The target is cytochrome c from a Pseudomonadota bacterium.

Target sequence: MRAIASKLLCTGLVAGIAGCAGETPPAPAPFEPVADVKQVMQAITIPASDAVWGVATKEPASDEEWLAIKNNALALAESGNLLLMNGRTIAGRAVGEEEEWRGYAKELIRTAVLAAEAAEARDLERILDAGDEIYNVCESCHQKYMPQPQPPEGTAEQAQ

Starting minibinder: MDEEELAKRFGKADFKVRKAYLAVLKLLMLKRKGNGEKREKVREILEEVIEELDPEDEDRKFIEELLEELDE

Modelled complex:
């Protein structure tokens, strides 16, 4: 006797599939930026990197302080994802499509993740080394994308 | 070496200059933990930053003093 009476019967050979073929939207722009590049730098990237580099001025003394550093390193990494969003421009130049711009953003993410991992491990020397790698990425990107032969007010440099 | 002054200058410095202060701050912190830091690497960073600054720059003068103190 097959207890297949529960047969589910898959009577679901009905309409279920038709709905999926309906209006498949084009997926050209899943997200729209709220902040431009300078605002991302000022609102997120600078405060987060300052917190990570600040370890060199004061060693974290508690789990809470290490967690705060880790959270800032994660915010720094996510700011790199924000730089990769569609439609990124600097002075009308569509930098978001450039391989070099995207390369720097990805390096920011990679190095910020190293800092987050170092903070998770409470490893002072590792987070200081990660801070150096982060600095080098910021410097390289600024040299390419912030053409300031004389950085006067340092607005872009403070943006890092 | 005045660590309080270093930390203050690091917080205010233009990005290029911050590299010098960060390098010295890291050296001092690691020495306190018993980790020998590569003083020569720090010297190279300070010299590089000095070369990029105007001779009258106030940070340059301070960094030149740090460079002299590095040999103590």
């Amino acid at each position: 006797m097959r207890a297949i009476a529960s047969k589910l019967l898959c009577t679901g050979l009905v309409a279920g599939i038709a709905g999926c073929a309906g209006e498949t939207p084009p997926a050209p722009a899943p997200f729209e930026p709220v902040a431009d590049v300078k605002q991302v730098m000022q609102a997120i990237t600078i405060p987060a990197s300052d917190a990570v580099w600040g370890v060199a001025t004061k060693e974290p003394a508690s789990d809470e302080e290490w967690l705060a550093i880790k959270n800032n390193a994660l915010a720094l990494a996510e700011s790199g994802n924000l730089l990769l969003m569609n439609g990124r421009t600097i002075a009308g130049r569509a930098v978001g499509e450039e391989e070099e711009w995207r390369g720097y953003a990805k390096e920011l993410i990679r190095t910020a993740v190293l800092a987050a991992e170092a903070a998770e491990a409470r490893d002072l020397e590792r987070i200081l080394d990660a801070g150096d790698e982060i600095y080098n990425v910021c410097e390289s990107c600024h040299q390419k994308y912030m053409p300031q032969p004389q950085p006067p007010e340092g607005t872009a440099e403070q943006a890092q | 070496m005045d660590e309080e002054e270093l930390a203050k200058r690091f917080g205010k410095a233009d990005f290029k200059v911050r590299k010098a202060y960060l390098a010295v701050l890291k050296l001092l912190m690691l020495k306190r933990k018993g980790n020998g830091e590569k003083r020569e690497k720090v010297r190279e960073i300070l010299e590089e930053v000095i070369e990029e600054l105007d001779p009258e720059d106030e940070d340059r003068k301070f960094i030149e003093e740090l460079l002299e103190e590095l040999d103590e």

The structures and binding effects described here, however plausible, are computed and have not been measured.

## Variant 1: R18Q, L25G

On the binder's second helix, R18 forms a salt bridge with the target's D50, and L25 rests against the target's A56. With the swaps R18Q and L25G, computed binding stays about level. Q18 hydrogen-bonds to D50, while G25 only grazes A56. Small gains elsewhere, such as binder F15 reaching target H142, may offset the losses. The starting design remains the parent sequence.

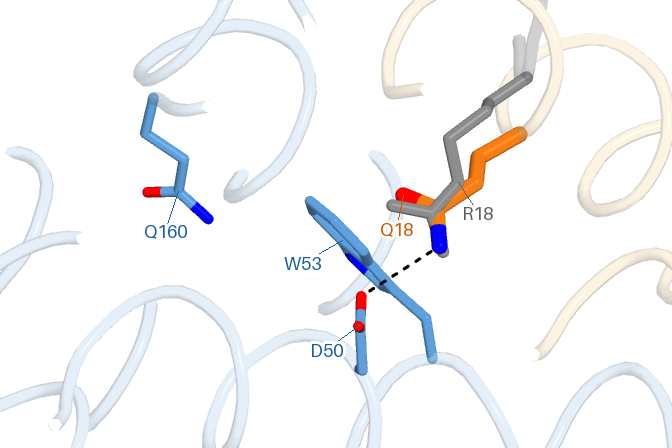
R18Q near target D50 and W53, with the old side chain gray, the new one orange and target residues blue. Each close-up shows one of several predicted models, with close polar atoms joined by dashes; the text follows the consensus of the predictions, so the two can differ.

## Variant 2: A7V, R18A

A7V alters a first-helix residue that touches the target's T57, and R18A removes the charge paired with target D50. Binding is predicted to be essentially unchanged, and neither swap is kept. V7 still meets T57, and A18 lies against target Y135. The D50 salt bridge appears dispensable in this setting.

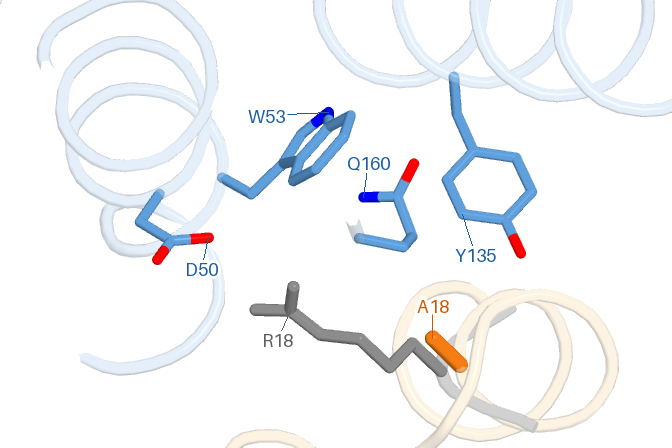
R18A with target D50, W53 and Y135.

## Variant 3: K8L, K26H

K8L changes a first-helix residue with no lasting target contact. K26H replaces a second-helix lysine that leans on target L128 and pairs with D132. The variant is predicted to bind more tightly and becomes the parent sequence.

H26 keeps the L128 contact and hydrogen-bonds to D132, while L8 stays off the interface. Binder K38 gains a salt bridge to target D129, and K19 a backbone hydrogen bond to target Y135. A compact polar ring may suit this mix of greasy and acidic neighbors, though the effects of the two swaps cannot be separated.

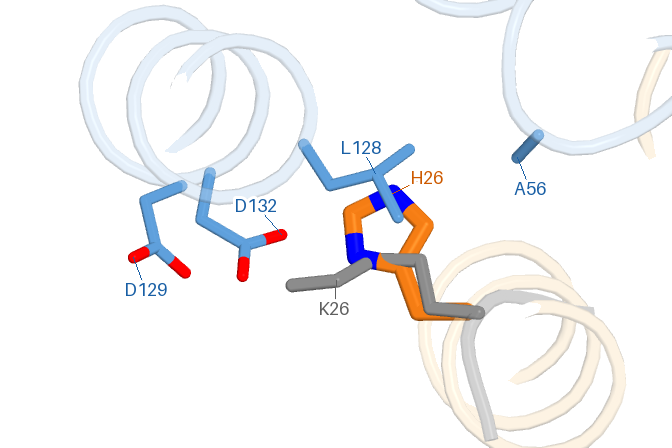
K26H with target L128, D129 and D132.

## Variant 4: L22N, L25G

L22N and L25G replace two second-helix leucines, the first against target W53 and the second against A56 and T57. Computed binding goes down sharply, and no reliable bound arrangement emerges. Since L25G was tolerated in variant 1, suspicion falls on L22N, which offers a polar amide to a large aromatic ring.

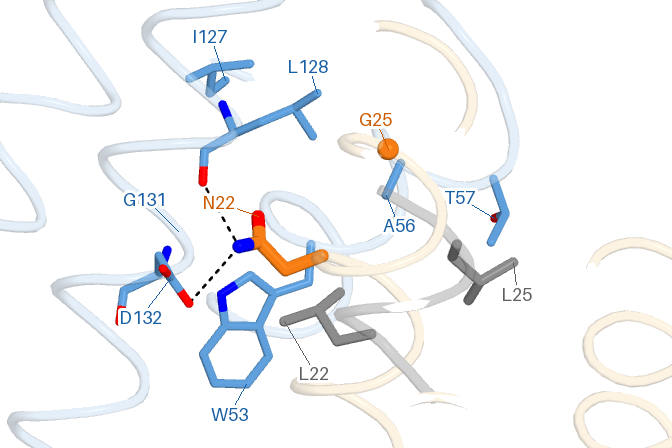
L22N and L25G near target W53, A56 and T57.

## Variant 5: D14T, F15Y

D14T changes a binder loop residue without a steady partner. F15Y adds a hydroxyl to the neighboring ring, which nestles among target W53, Y135, C138, E139 and A156. The pair is expected to hurt badly. Y15 retains only Y135, through side-chain contact and the backbone hydrogen bond, and binder F10 and R18 both lose W53. The site may lack room for the hydroxyl, although the loop swap could also contribute.

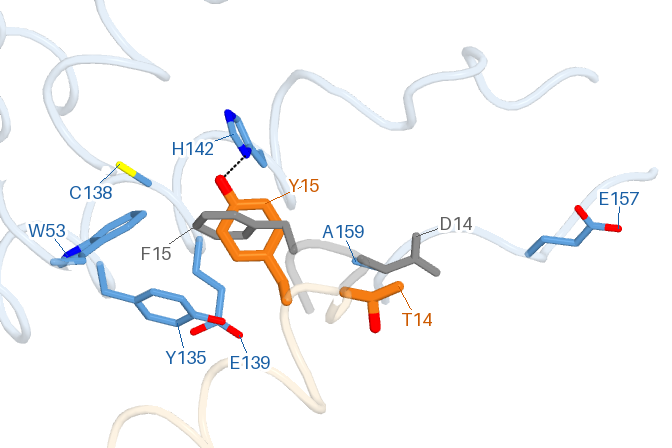
F15Y and D14T near target W53, Y135, C138 and E139.

## Variant 6: A7H, F15L

A7H enlarges the binder residue beside target T57, while F15L removes the ring lying between target W53 and Y135. This variant is predicted to bind much more weakly. H7 still touches T57. L15 reaches target Y135, E139 and H142 but misses W53 and C138, suggesting that leucine fills the site less well than phenylalanine.

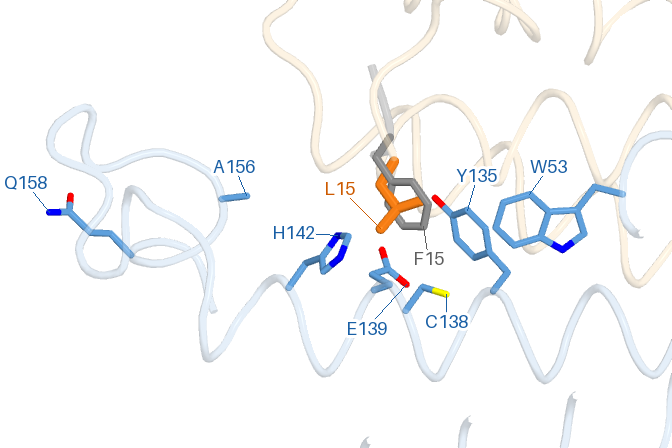
F15L among target W53, Y135, C138 and H142.

## Variant 7: F10I, F15Y, V17I, L30I

F10I and F15Y alter two binder rings that touch target W53. L30I reshapes a contact with target L128, and V17I lies off the interface. Together they are predicted to impair binding severely, leaving the binder's placement uncertain. Tyrosine at 15 is again a suspect, but four simultaneous swaps prevent a firm assignment.

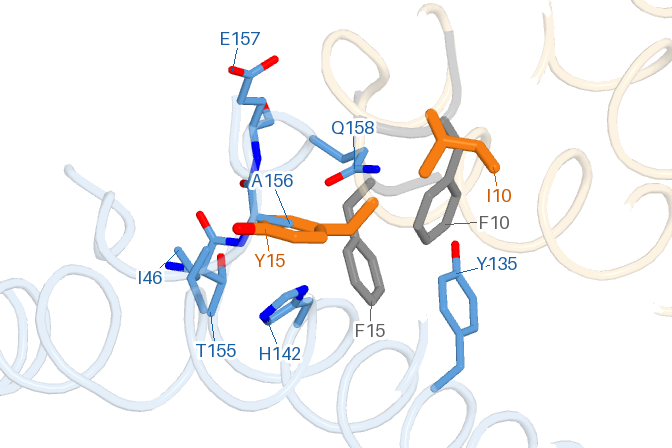
F15Y and F10I laid onto the parent's pose, near target I46, Y135 and H142.

## Variant 8: R18Q, K19R

Binder R18 pairs with target D50 and touches W53, while K19 lies along target Y135 and pairs with E139. After R18Q and K19R, computed binding falls steeply and the model settles on no convincing complex. R18Q was tolerated earlier, so K19R is the likelier cause. Arginine preserves the charge, but its broad, flat tip may fit poorly here.

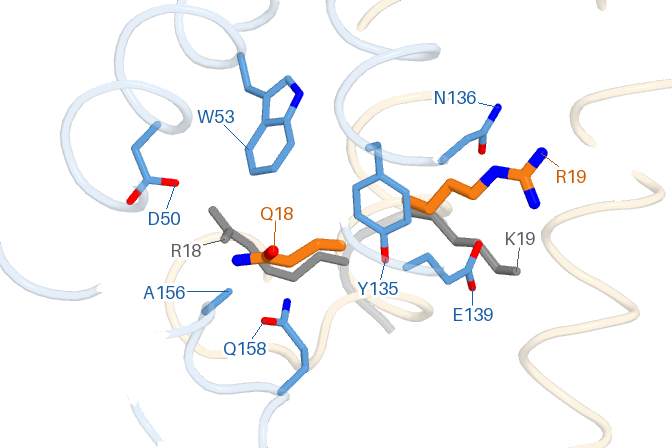
K19R and R18Q laid onto the parent's pose, near target D50, Y135 and E139.

## Variant 9: D14S, R18H

D14S changes the loop aspartate, which has no regular target partner, and R18H replaces the arginine touching target D50 and W53. The result is predicted to bind far worse. The binder shifts, with H18 against W53 and Y135 instead of D50, and S14 just brushing target E153. Binder F15 loses W53. Because variant 2 tolerated losing the salt bridge, the displacement or the loop change may matter more.

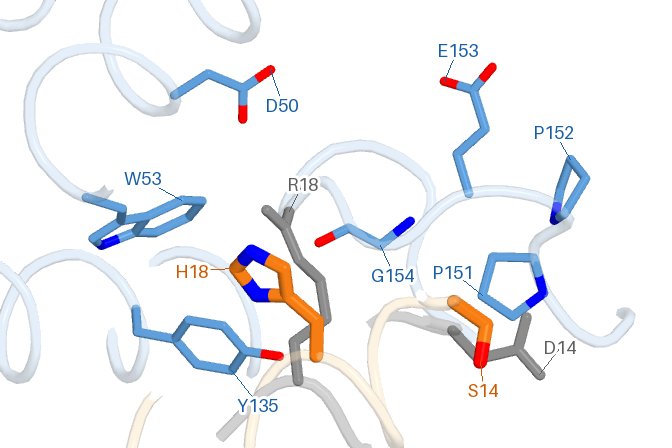
R18H and D14S near target D50, W53, Y135 and E153.

## Variant 10: K19M, H26F

K19M removes the charge facing target E139, and H26F removes the hydrogen bond to target D132. These swaps are expected to hurt greatly, and no dependable docking is found. Both set nonpolar groups beside carboxylates, which would plausibly cost those acids water without supplying a partner.

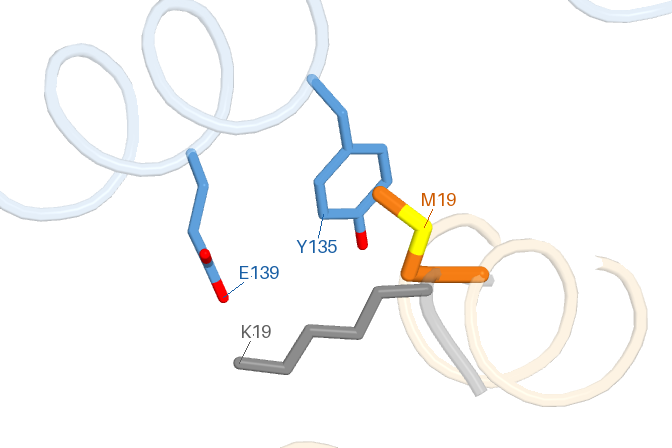
K19M laid onto the parent's pose, beside target Y135 and E139.

## Variant 11: A13T, D14A, K16R, L25I

A13T and D14A change loop residues with no stable target contact. K16R replaces a lysine that skims target Y135, and L25I alters the contact with target A56 and T57. Computed binding drops a long way, with no trustworthy pose to inspect. Binder D14 may help cap the start of the second helix, as aspartates often do, but any of the four swaps could contribute.

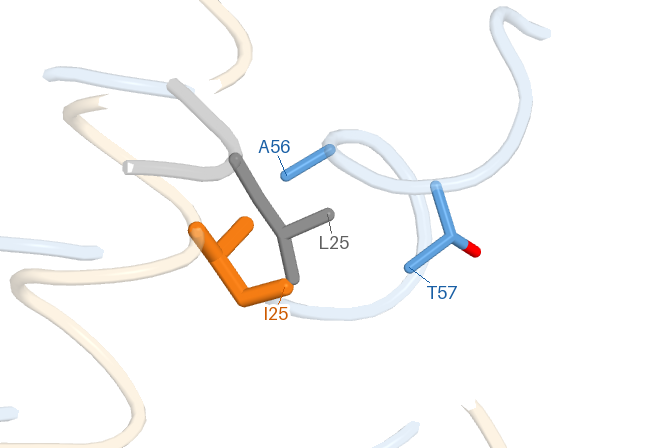
L25I laid onto the parent's pose, beside target A56 and T57.

## Variant 12: K16M, R18M

K16M and R18M neutralize two second-helix residues, one at the edge of target Y135 and one against D50 and W53. The variant is predicted to bind far more weakly, and its position on the target is unresolved. Removing two positive charges near an acidic surface could matter, but the contacts offer no firm explanation.

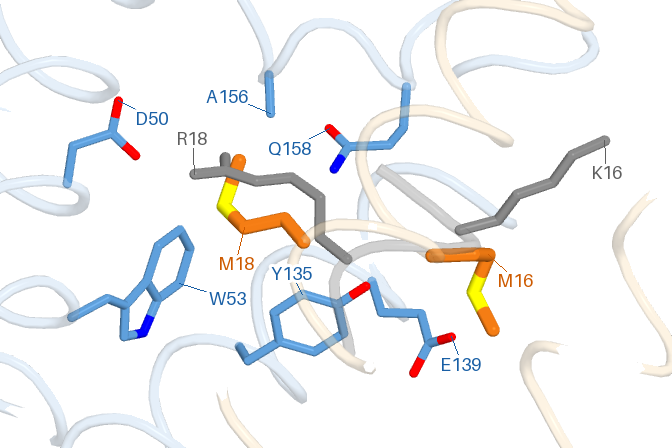
R18M and K16M laid onto the parent's pose, near target D50, W53 and Y135.

## Variant 13: F15W, V17G

F15W enlarges the binder ring next to target W53, Y135 and C138, and V17G strips a side chain that has no steady target contact. The pair is predicted to impair binding heavily, and the modelled complex is unreliable. Tryptophan may crowd the site, while glycine may loosen the helix that presents it.

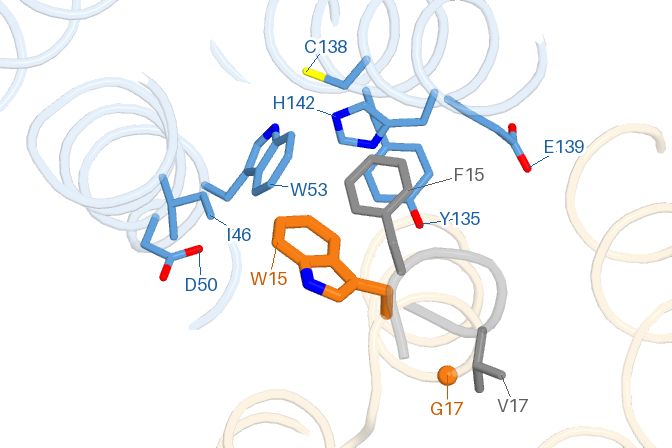
F15W and V17G near target W53, Y135 and C138.

## Variant 14: D14S, K38H

The loop swap D14S, at a position without a target partner, now accompanies K38H, which replaces a third-helix lysine bridging to target D129 and D132. Computed binding goes down markedly. S14 touches target P151, but H38 holds no steady contact, and binder R18 loses target W53. Histidine is shorter and mostly neutral, so the lost salt bridges are a plausible cause. However, every variant that alters D14 also fares poorly in the predictions.

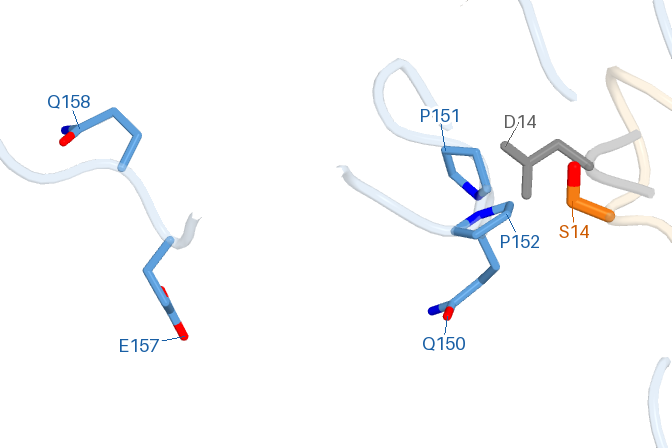
D14S near target Q150, P151 and P152.

## Variant 15: G11F, R18K, L27M, K33Q

G11F and L27M change binder positions with no consistent target contact. R18K alters the partner of target D50 and W53, and K33Q replaces a lysine that pairs with target E59 and touches L124. The combination is predicted to improve binding, and it becomes the parent sequence.

From the first helix, F11 now covers target D50, G54 and T57. Glycine's lack of a side chain at G54 probably leaves room for a ring to lie close against the target helix. K18 keeps the D50 salt bridge, Q33 hydrogen-bonds to E59 and still meets L124, and M27 stays clear. The added surface at F11 is the most evident gain, though it arrives with three other swaps.

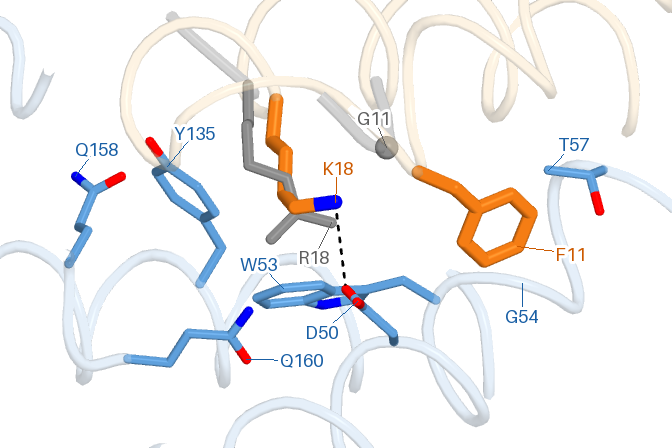
R18K and G11F with target D50, W53, G54 and T57.

## Variant 16: K19R, L22M

K19R replaces the lysine touching target Y135 and E139, and L22M replaces the leucine against target W53. This variant is predicted to bind much worse. M22 reaches both W53 and Y135, but R19 keeps only Y135 and loses the E139 salt bridge. Together with variant 8, this suggests that position 19 needs lysine's geometry as well as its charge.

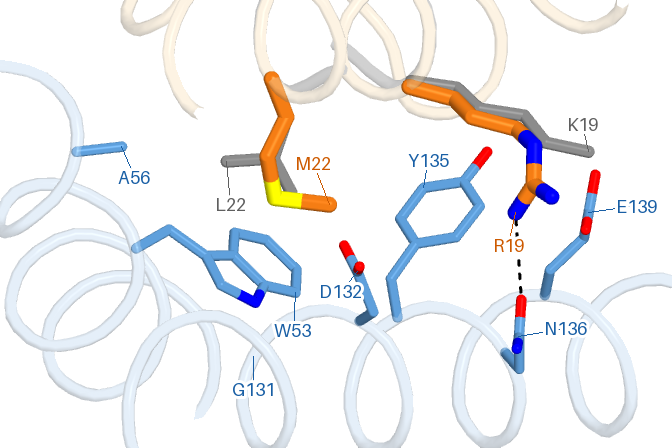
L22M and K19R near target W53, Y135 and E139.

## Variant 17: F11Q, K18R

F11Q removes the ring covering target D50, G54 and T57, while K18R restores the original partner of D50. The swaps are expected to hurt substantially. R18 makes the salt bridge, but Q11 finds no lasting contact, and binder L25 loses T57. Since arginine served at 18 in earlier parents, the missing ring is the likelier cause.

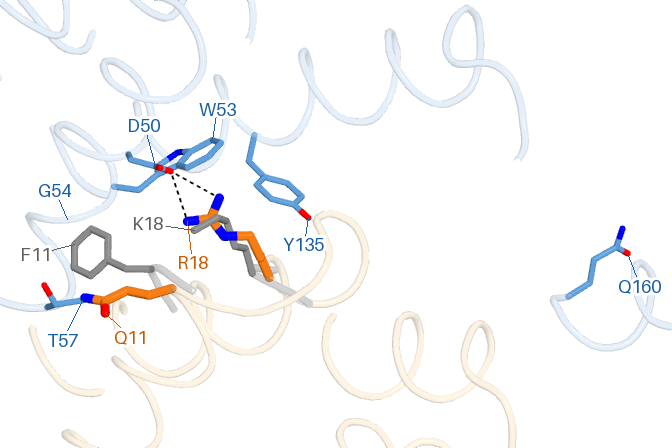
K18R and F11Q near target D50, G54 and T57.

## Variant 18: K16L, V42A

K16L replaces a lysine that lightly touches target Y135 and E153. V42A trims a third-helix residue away from the interface. Computed binding goes up, and both swaps enter the parent sequence. L16 only skims Y135, A42 makes no steady target contact, and binder Q33 loses its hydrogen bond to target E59. These contacts do not explain the gain, which might arise within the binder's own fold.

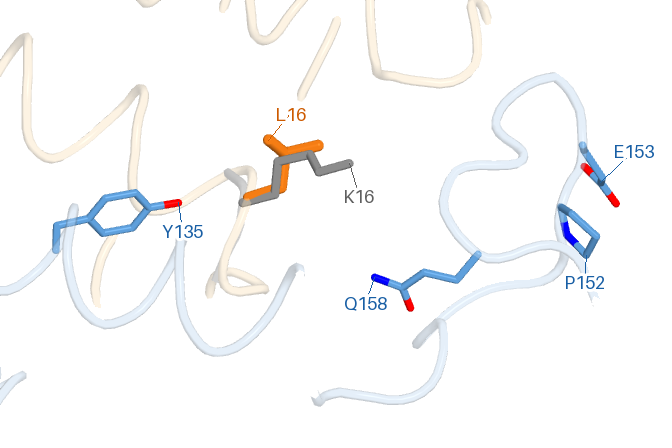
K16L near target Y135 and E153.

## Variant 19: L22N, E37K

L22N replaces the leucine against target W53, and E37K reverses a charge in a binder loop that has no steady target contact. The pair is predicted to impair binding strongly, and no credible complex forms. The echo of variant 4 supports a need for a hydrophobic residue at 22, although L22N is never tested alone.

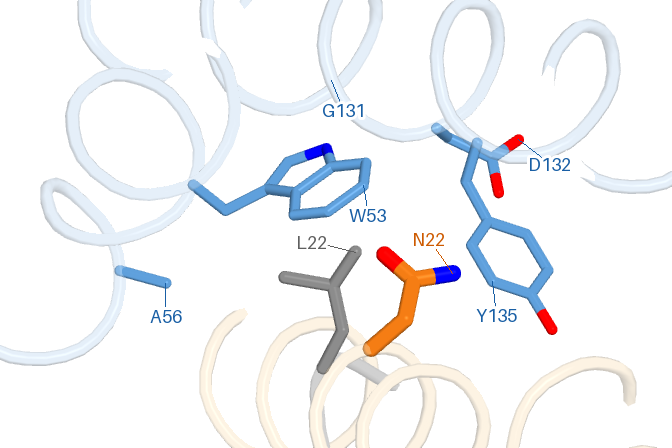
L22N near target W53, A56 and Y135.

## What the target asks of a binder

The best design overall is variant 18, which is predicted to bind far more tightly than the start and has a confidently modelled interface. It carries K8L, G11F, K16L, R18K, K26H, L27M, K33Q and V42A.

Final sequence: MDEEELALRFFKADFLVKKAYLAVLHMLMLKRQGNGEKREKAREILEEVIEELDPEDEDRKFIEELLEELDE

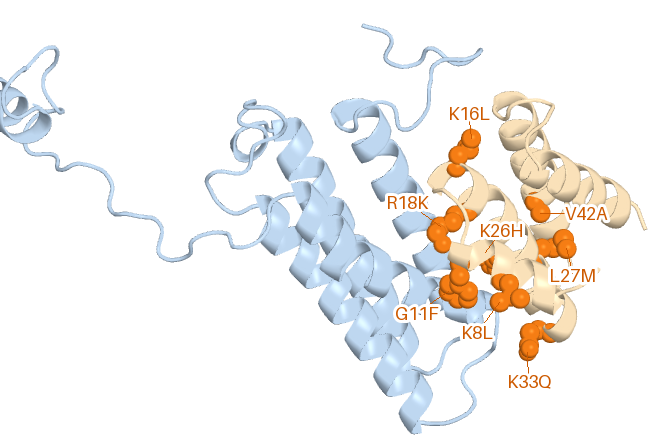
The final complex, with the target pale blue, the binder pale orange and side chains that differ from the start shown as orange spheres.

The predictions favor a hydrophobic center. Binder F10 and L22 meet target W53, F11 covers G54 and T57, and F15 sits among Y135, C138, E139 and H142. Further along the second helix, L25 touches target A56 and T57, while M29 and L30 adjoin target L128.

Around that center, the target's acids favor polar or positive partners: binder K19 for E139, H26 for D132, K38 for D129 and, less strictly, K18 for D50.

The predictions disfavor variants that replace phenylalanine at 11 or 15, put asparagine at 22, exchange lysine at 19 or 38, or disturb the loop's D14. Because swaps always come in groups, each preference is an inference, but even conservative replacements at 15 and 19 appear best avoided.